Researcher: The target is the ECF RNA polymerase sigma factor SigL from Crateriforma conspicua.

Target sequence: MPPTELSDRVRLQARRIIESRSAALSGLYDLTAVRLFRYASSITRHAQDAEDAVQSALVQVADRPWMIVDSDQPWPYLLRMVRNESLMIVRKRRRWALLTSISDRLIGRGDDSLDRHETEDQVWRALSELPPEQSEPVVLKIWEDLTFAQIGEMLEIPAATAASRYRYAITKLQQKLQHVAPEHLSC

Starting binder: MDELLEEFFEENDELIRRIFSELIRIAKTSKDEEEARKRLKELFERYEKEENENIKEYRRRAAQ

Modeller: Every structure and outcome here is a computed prediction, with no laboratory measurement behind it.

Researcher: What does L5W+E51D do to the starting binder?

Modeller: It ranks far lower, so the starting design remains the incumbent. The binder's Leu5 rests against target Asn84, Leu87 and Met88, while its Glu51 touches target Lys92, forms a salt bridge with Arg95 and hydrogen-bonds to Trp96. The variant cannot be placed reliably. Tryptophan may be too bulky, or aspartate too short to reach those partners.

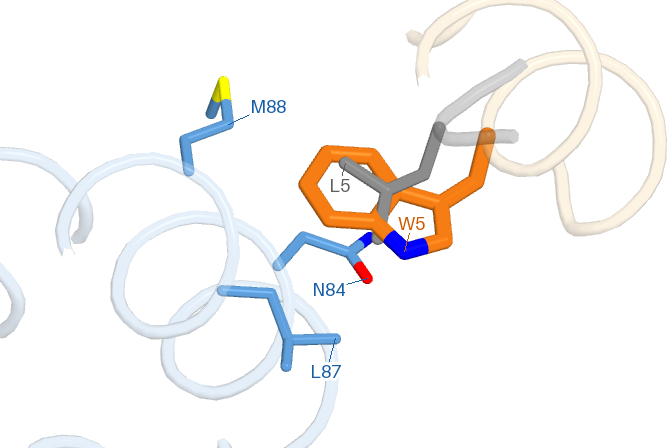
L5W beside target Asn84, Leu87 and Met88, with the old side chain gray, the new one orange and target residues blue. Each close-up shows one of several predicted models, with close polar atoms joined by dashes; a bond that most other predictions lack is treated as absent in the text.

Researcher: How does F8Y+E33Q fare?

Modeller: It ranks higher and becomes the incumbent. Either ring at binder position 8 lies against target Met88, and position 33 only grazes target Ile107 and Gly108, charged or not. The pose shifts, and binder Arg37 loses its salt bridge to target Asp104. These contacts don't explain the gain.

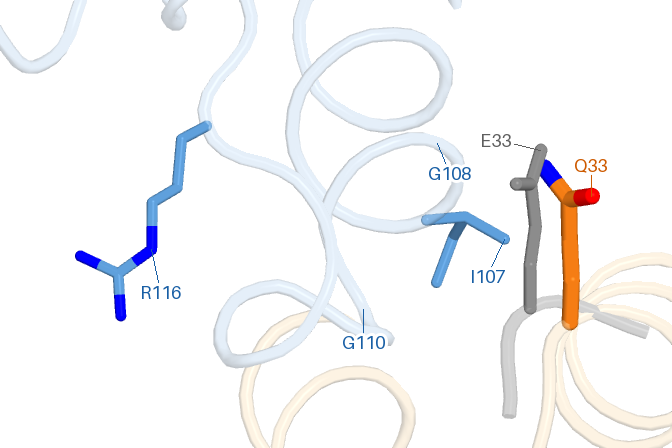
E33Q with target Ile107, Gly108, Gly110 and Arg116.

Researcher: What about R17Y+I19L?

Modeller: That is a predicted loss, and neither swap is kept. Binder position 17 has no stable target contact before or after, and leucine at 19 meets target Leu99 as isoleucine does. Binder Ile26 even gains contact with target Ile107, so the cause is unclear.

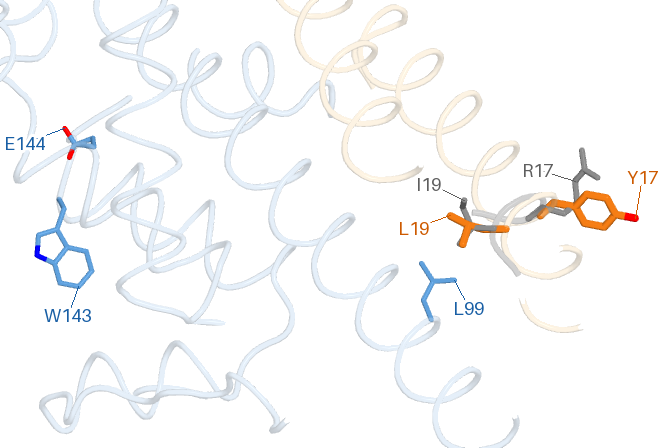
R17Y+I19L with target Leu99, Trp143 and Glu144.

Researcher: And I19F+Y58F?

Modeller: Predicted affinity is much lower, so the incumbent stays. Binder Phe19 still touches target Leu99, but Phe58 lacks the hydroxyl that lets tyrosine hydrogen-bond to target Asn84. Binder Leu5 also leaves target Asn84 and Met88, although binder Asp2 gains a salt bridge to target Arg83. Loosening around Asn84 is a plausible cause, though neither swap is tested alone.

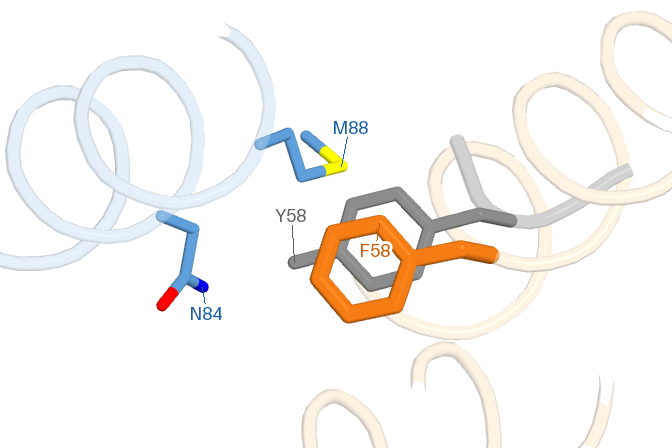
Y58F beside target Asn84 and Met88.

Researcher: What happens with D2A+L23E?

Modeller: The modelled interface deteriorates sharply, and the variant is dropped with no trustworthy pose. In the incumbent, Asp2 pairs with target Arg80 and hydrogen-bonds to Asn84, which alanine's side chain cannot do. Binder Leu23 lies against target Ser103 in a largely hydrophobic stretch, where burying a glutamate would probably be costly.

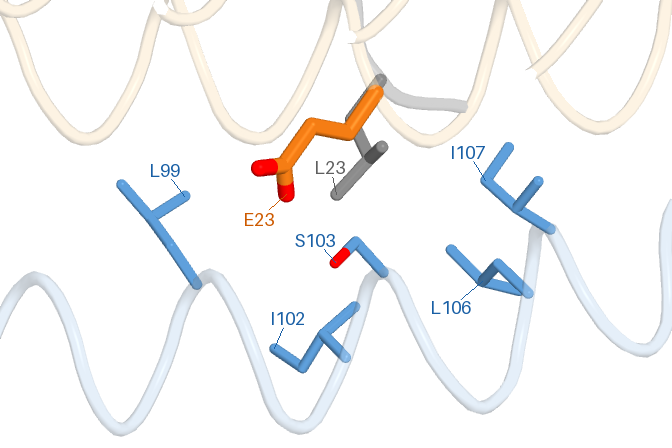
L23E laid onto the earlier design's pose, with target Leu99, Ile102, Ser103, Leu106 and Ile107.

Researcher: Where does L40M+E48T rank?

Modeller: Far below the incumbent. Binder Leu40 spans target Ser103 and Ile107, whereas methionine keeps only Ile107. The short threonine at 48 scarcely reaches target Trp96, which also loses its hydrogen bond from binder Glu51. Thinner packing at either site could account for the drop.

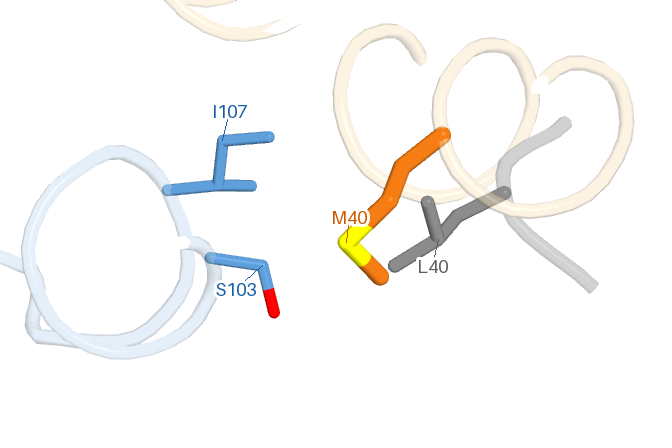
L40M beside target Ser103 and Ile107.

Researcher: What comes of N12Q+F20I?

Modeller: A predicted gain, and both swaps are carried forward. Binder Gln12 lies against target Arg95, as the shorter asparagine does. Binder Ile20 keeps target Ile102 but gives up the ring's contact with Leu98. A compact side chain may fit better there, but the contacts don't establish that or show which swap helps.

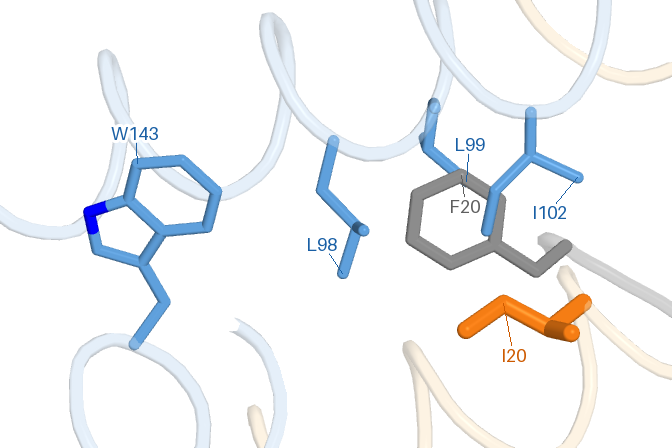
F20I with target Leu98, Leu99, Ile102 and Trp143.

Researcher: How about F9W+F44W?

Modeller: It ranks lower and is set aside. Binder Trp9 retains target Leu87, Met88 and Arg91, while Trp44 adds target Ser103 to Trp96 and Leu99. However, binder Leu5, Leu23 and Ala36 lose target Met88, Leu106 and Ile107, respectively. The larger rings may keep the helices from settling together along their length.

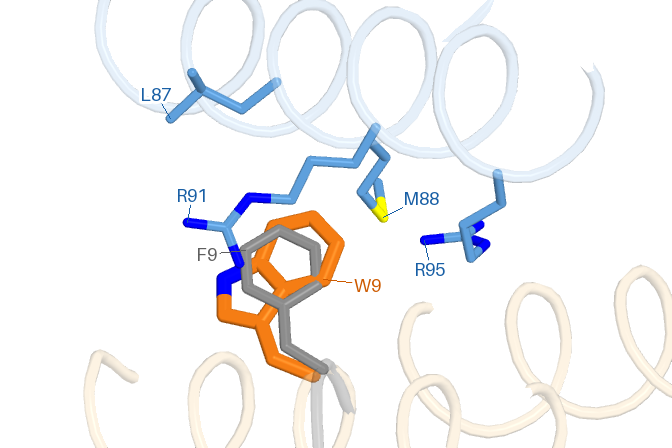
F9W with target Leu87, Met88, Arg91 and Arg95, the old binder laid onto the new pose.

Researcher: What is predicted for L5S+L40Y?

Modeller: A large loss, leaving the incumbent in place. Binder Ser5 hydrogen-bonds to target Asn84 but gives up leucine's packing against Met88. Binder Tyr40 adds target Leu106, and binder Arg37 reaches Ile107, yet the binder's Leu23 and Ala36 lose contacts in that same patch. The new interactions apparently fail to replace the original hydrophobic fit.

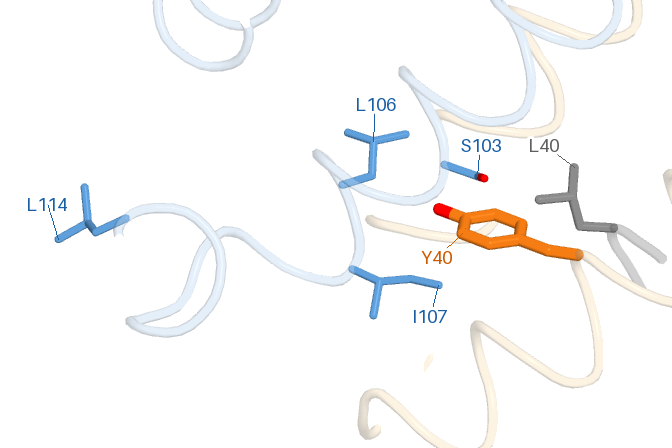
L40Y with target Ser103, Leu106, Ile107 and Leu114.

Researcher: And L5Y+F44N?

Modeller: This pair is predicted to diminish binding greatly and is discarded. No dependable pose emerges. In the incumbent, Phe44 covers target Trp96 and Leu99, a greasy surface poorly suited to a small polar asparagine. Tyrosine may also be too large where binder Leu5 meets target Asn84 and Met88.

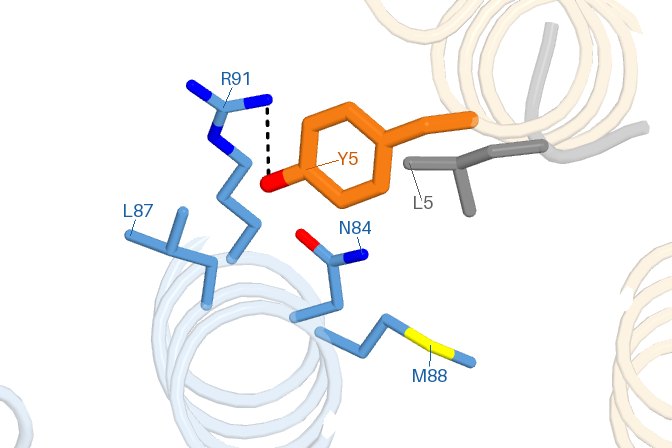
L5Y with target Asn84, Leu87, Met88 and Arg91.

Researcher: What does L23I+R59Y change?

Modeller: The ranking is essentially level, so the incumbent stays. Binder Ile23 keeps target Ser103 but loses Ile102 and Leu106. Binder Tyr59 retains target Gln60, trades the salt bridge with Glu85 for a hydrogen bond and packing, and reaches Met88. The swaps could offset each other, or both could be nearly neutral.

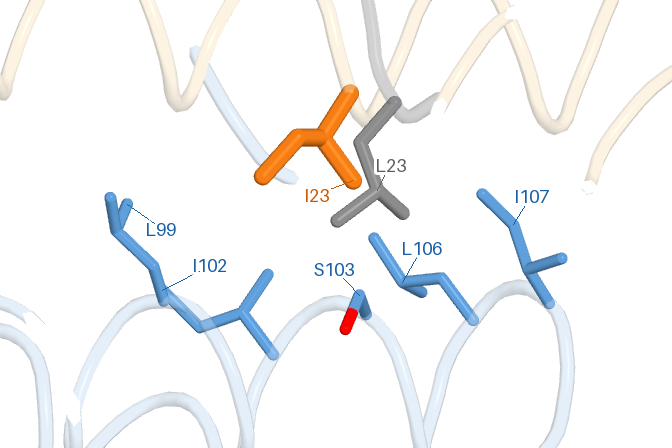
L23I with target Leu99, Ile102, Ser103, Leu106 and Ile107.

Researcher: How does F9Y+E51R compare?

Modeller: It ranks far lower and is rejected, without a reliable placement on the target. Arginine at binder position 51 would put a positive charge beside target Lys92 and Arg95, probably turning glutamate's attraction into repulsion. The added hydroxyl at binder position 9, near target Leu87, Met88 and Arg91, could also contribute.

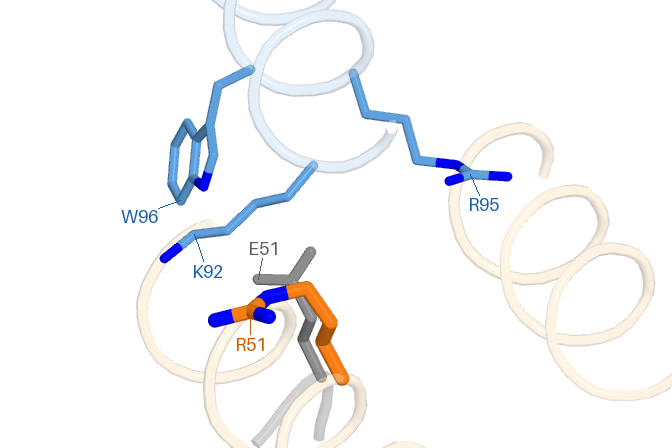
E51R beside target Lys92, Arg95 and Trp96.

Researcher: What about F44S+Y47F?

Modeller: Predicted affinity falls steeply, and the incumbent holds. Binder Ser44 only brushes target Trp96 and loses Leu99. Binder Phe47 still covers both, but lacks tyrosine's hydrogen bond to target Arg95. Binder Leu23 also slips off target Leu106. Both hydrophobic cover and polar anchoring are reduced, and either may matter.

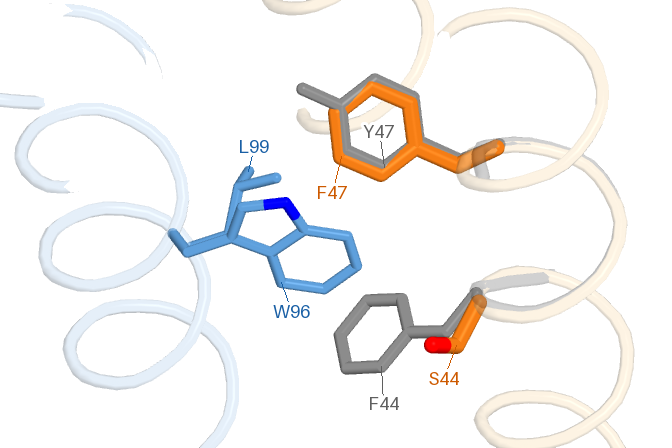
F44S+Y47F with target Trp96 and Leu99, the old binder laid onto the new pose.

Researcher: What follows from D2E+I19L?

Modeller: The modelled interface deteriorates, so neither swap stays. Binder Asp2 only skims target Arg83 and Asn84 in this incumbent, while the longer glutamate approaches target Glu156, suggesting repulsion. Binder Leu19 keeps target Leu99, but I19L also appears in an earlier losing pair and may share the blame.

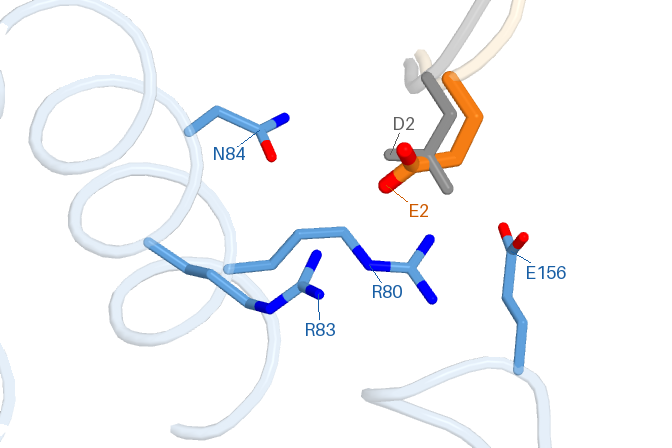
D2E with target Arg80, Arg83, Asn84 and Glu156.

Researcher: How does I16V+L23I fare?

Modeller: It is predicted to boost binding and becomes the incumbent. Binder Val16 keeps target Arg95 but loses Leu99, and binder Ile23 again keeps only target Ser103. Elsewhere, binder Asp2 gains a salt bridge to target Arg80. The reduced local packing doesn't explain the gain, though the binder may seat better overall. L23I has a different partner in its earlier, level result, so neither swap is isolated.

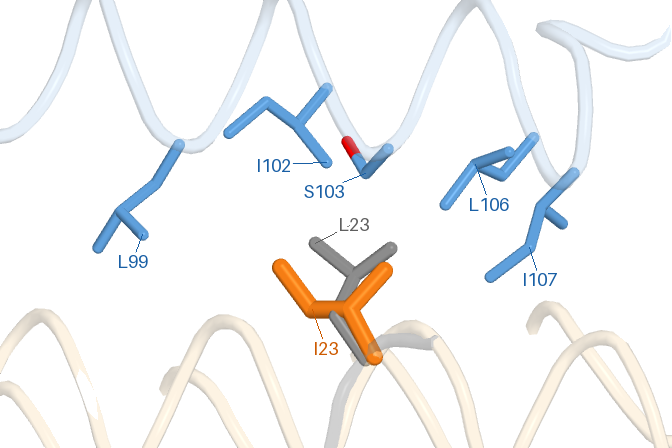
L23I with target Leu99, Ile102, Ser103, Leu106 and Ile107, the old binder laid onto the new pose.

Researcher: And A36Y+R59N?

Modeller: A large predicted loss, so it is not adopted. Binder Tyr36 keeps target Ile107, adds Leu106 and hydrogen-bonds to the Ser103 backbone. But binder Ile26 loses target Ile107, and binder Gln33 and Arg37 lose hydrogen bonds to the target backbone at Ile107 and Gly108, perhaps displaced by the ring. Binder Asn59, short and neutral, forfeits the salt bridge to target Glu85.

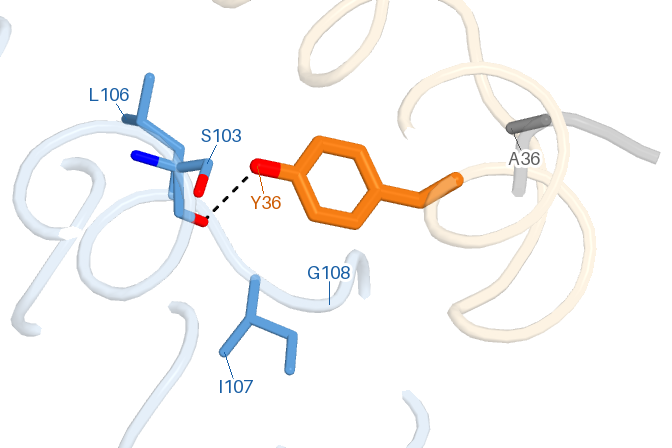
A36Y with target Ser103, Leu106, Ile107 and Gly108.

Researcher: Where does L40Y+R59N land?

Modeller: Far lower than the incumbent. Binder Asn59 again loses target Glu85 and hardly reaches Gln60. Binder Tyr40 keeps target Ser103 and Ile107, but neighbouring contacts rearrange. The binder's Ile23 and Gln33 gain packing, while its Ile26 and Ala36 leave Ile107 and its Arg37 loses the bond to target Gly108. Crowding and the missing charge pair are both plausible causes.

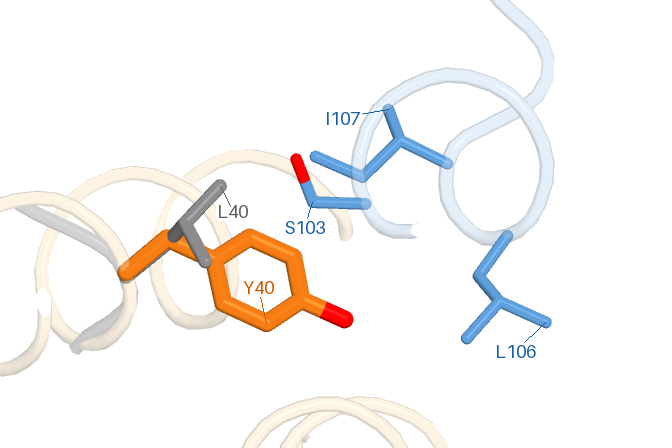
L40Y with target Ser103, Leu106 and Ile107, the old binder laid onto the new pose.

Researcher: What does E48K+E50L do?

Modeller: Predicted affinity is about unchanged, and the incumbent stays. Binder Lys48 lies against target Trp96 as glutamate does, suggesting that length matters more than charge there, consistent with threonine's poor reach. Binder position 50 has no lasting target contact either way. A new salt bridge from binder Asp13 to target Arg91 brings no evident net benefit.

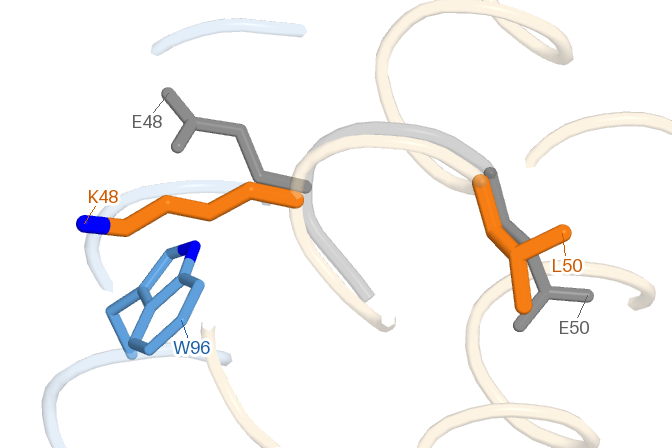
E48K+E50L with target Trp96.

Researcher: Which design is best overall?

Modeller: The one carrying F8Y+E33Q, N12Q+F20I and I16V+L23I. It ranks far higher than the start, and its interface is predicted with confidence.

Final binder: MDELLEEYFEEQDELVRRIISEIIRIAKTSKDQEEARKRLKELFERYEKEENENIKEYRRRAAQ

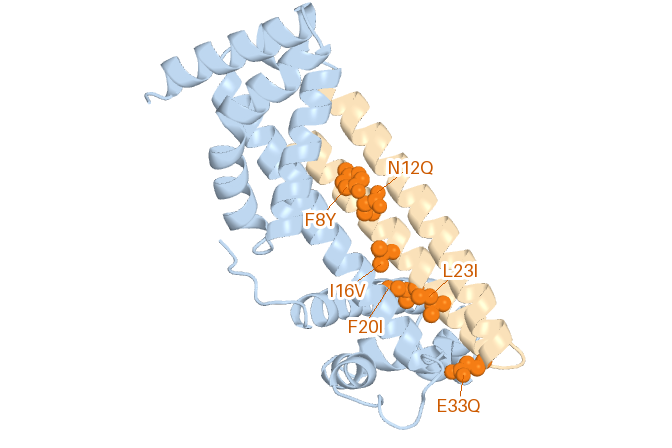
The whole final complex, with the target pale blue, the binder pale orange and side chains that differ from the start as orange spheres.

Researcher: What does this target want from a binder?

Modeller: The predictions favor a pair of helices covering the target's hydrophobic stripe of Leu87, Met88, Trp96, Leu99, Ile102, Leu106 and Ile107. Because the swaps come in pairs, preferences at single positions are inferences.

Around target Met88, the favored binder residues are Leu5, Phe9 and an aromatic at 8, with Tyr58 hydrogen-bonding to target Asn84. At the centre, binder Phe44 and Tyr47 cover target Trp96 and Leu99, helped by a long side chain at 48. The binder's Tyr47 hydroxyl and negatively charged Glu51 engage target Arg95. Binder position 59 seems to need enough reach to bond with target Glu85, as arginine or tyrosine can.

From target Arg95 to Ile107, the predictions favor modest aliphatic side chains: binder Val16, Ile19, Ile20, Ile23, Ala36 and Leu40. They disfavor variants with bulky rings at 5, 19, 36 or 40, a negative charge at 23, small polar residues at 5, 44 or 59, or a shortened or positive side chain at 51. A larger residue's extra contact often comes with losses elsewhere, so the predictions favor an even fit along the whole interface.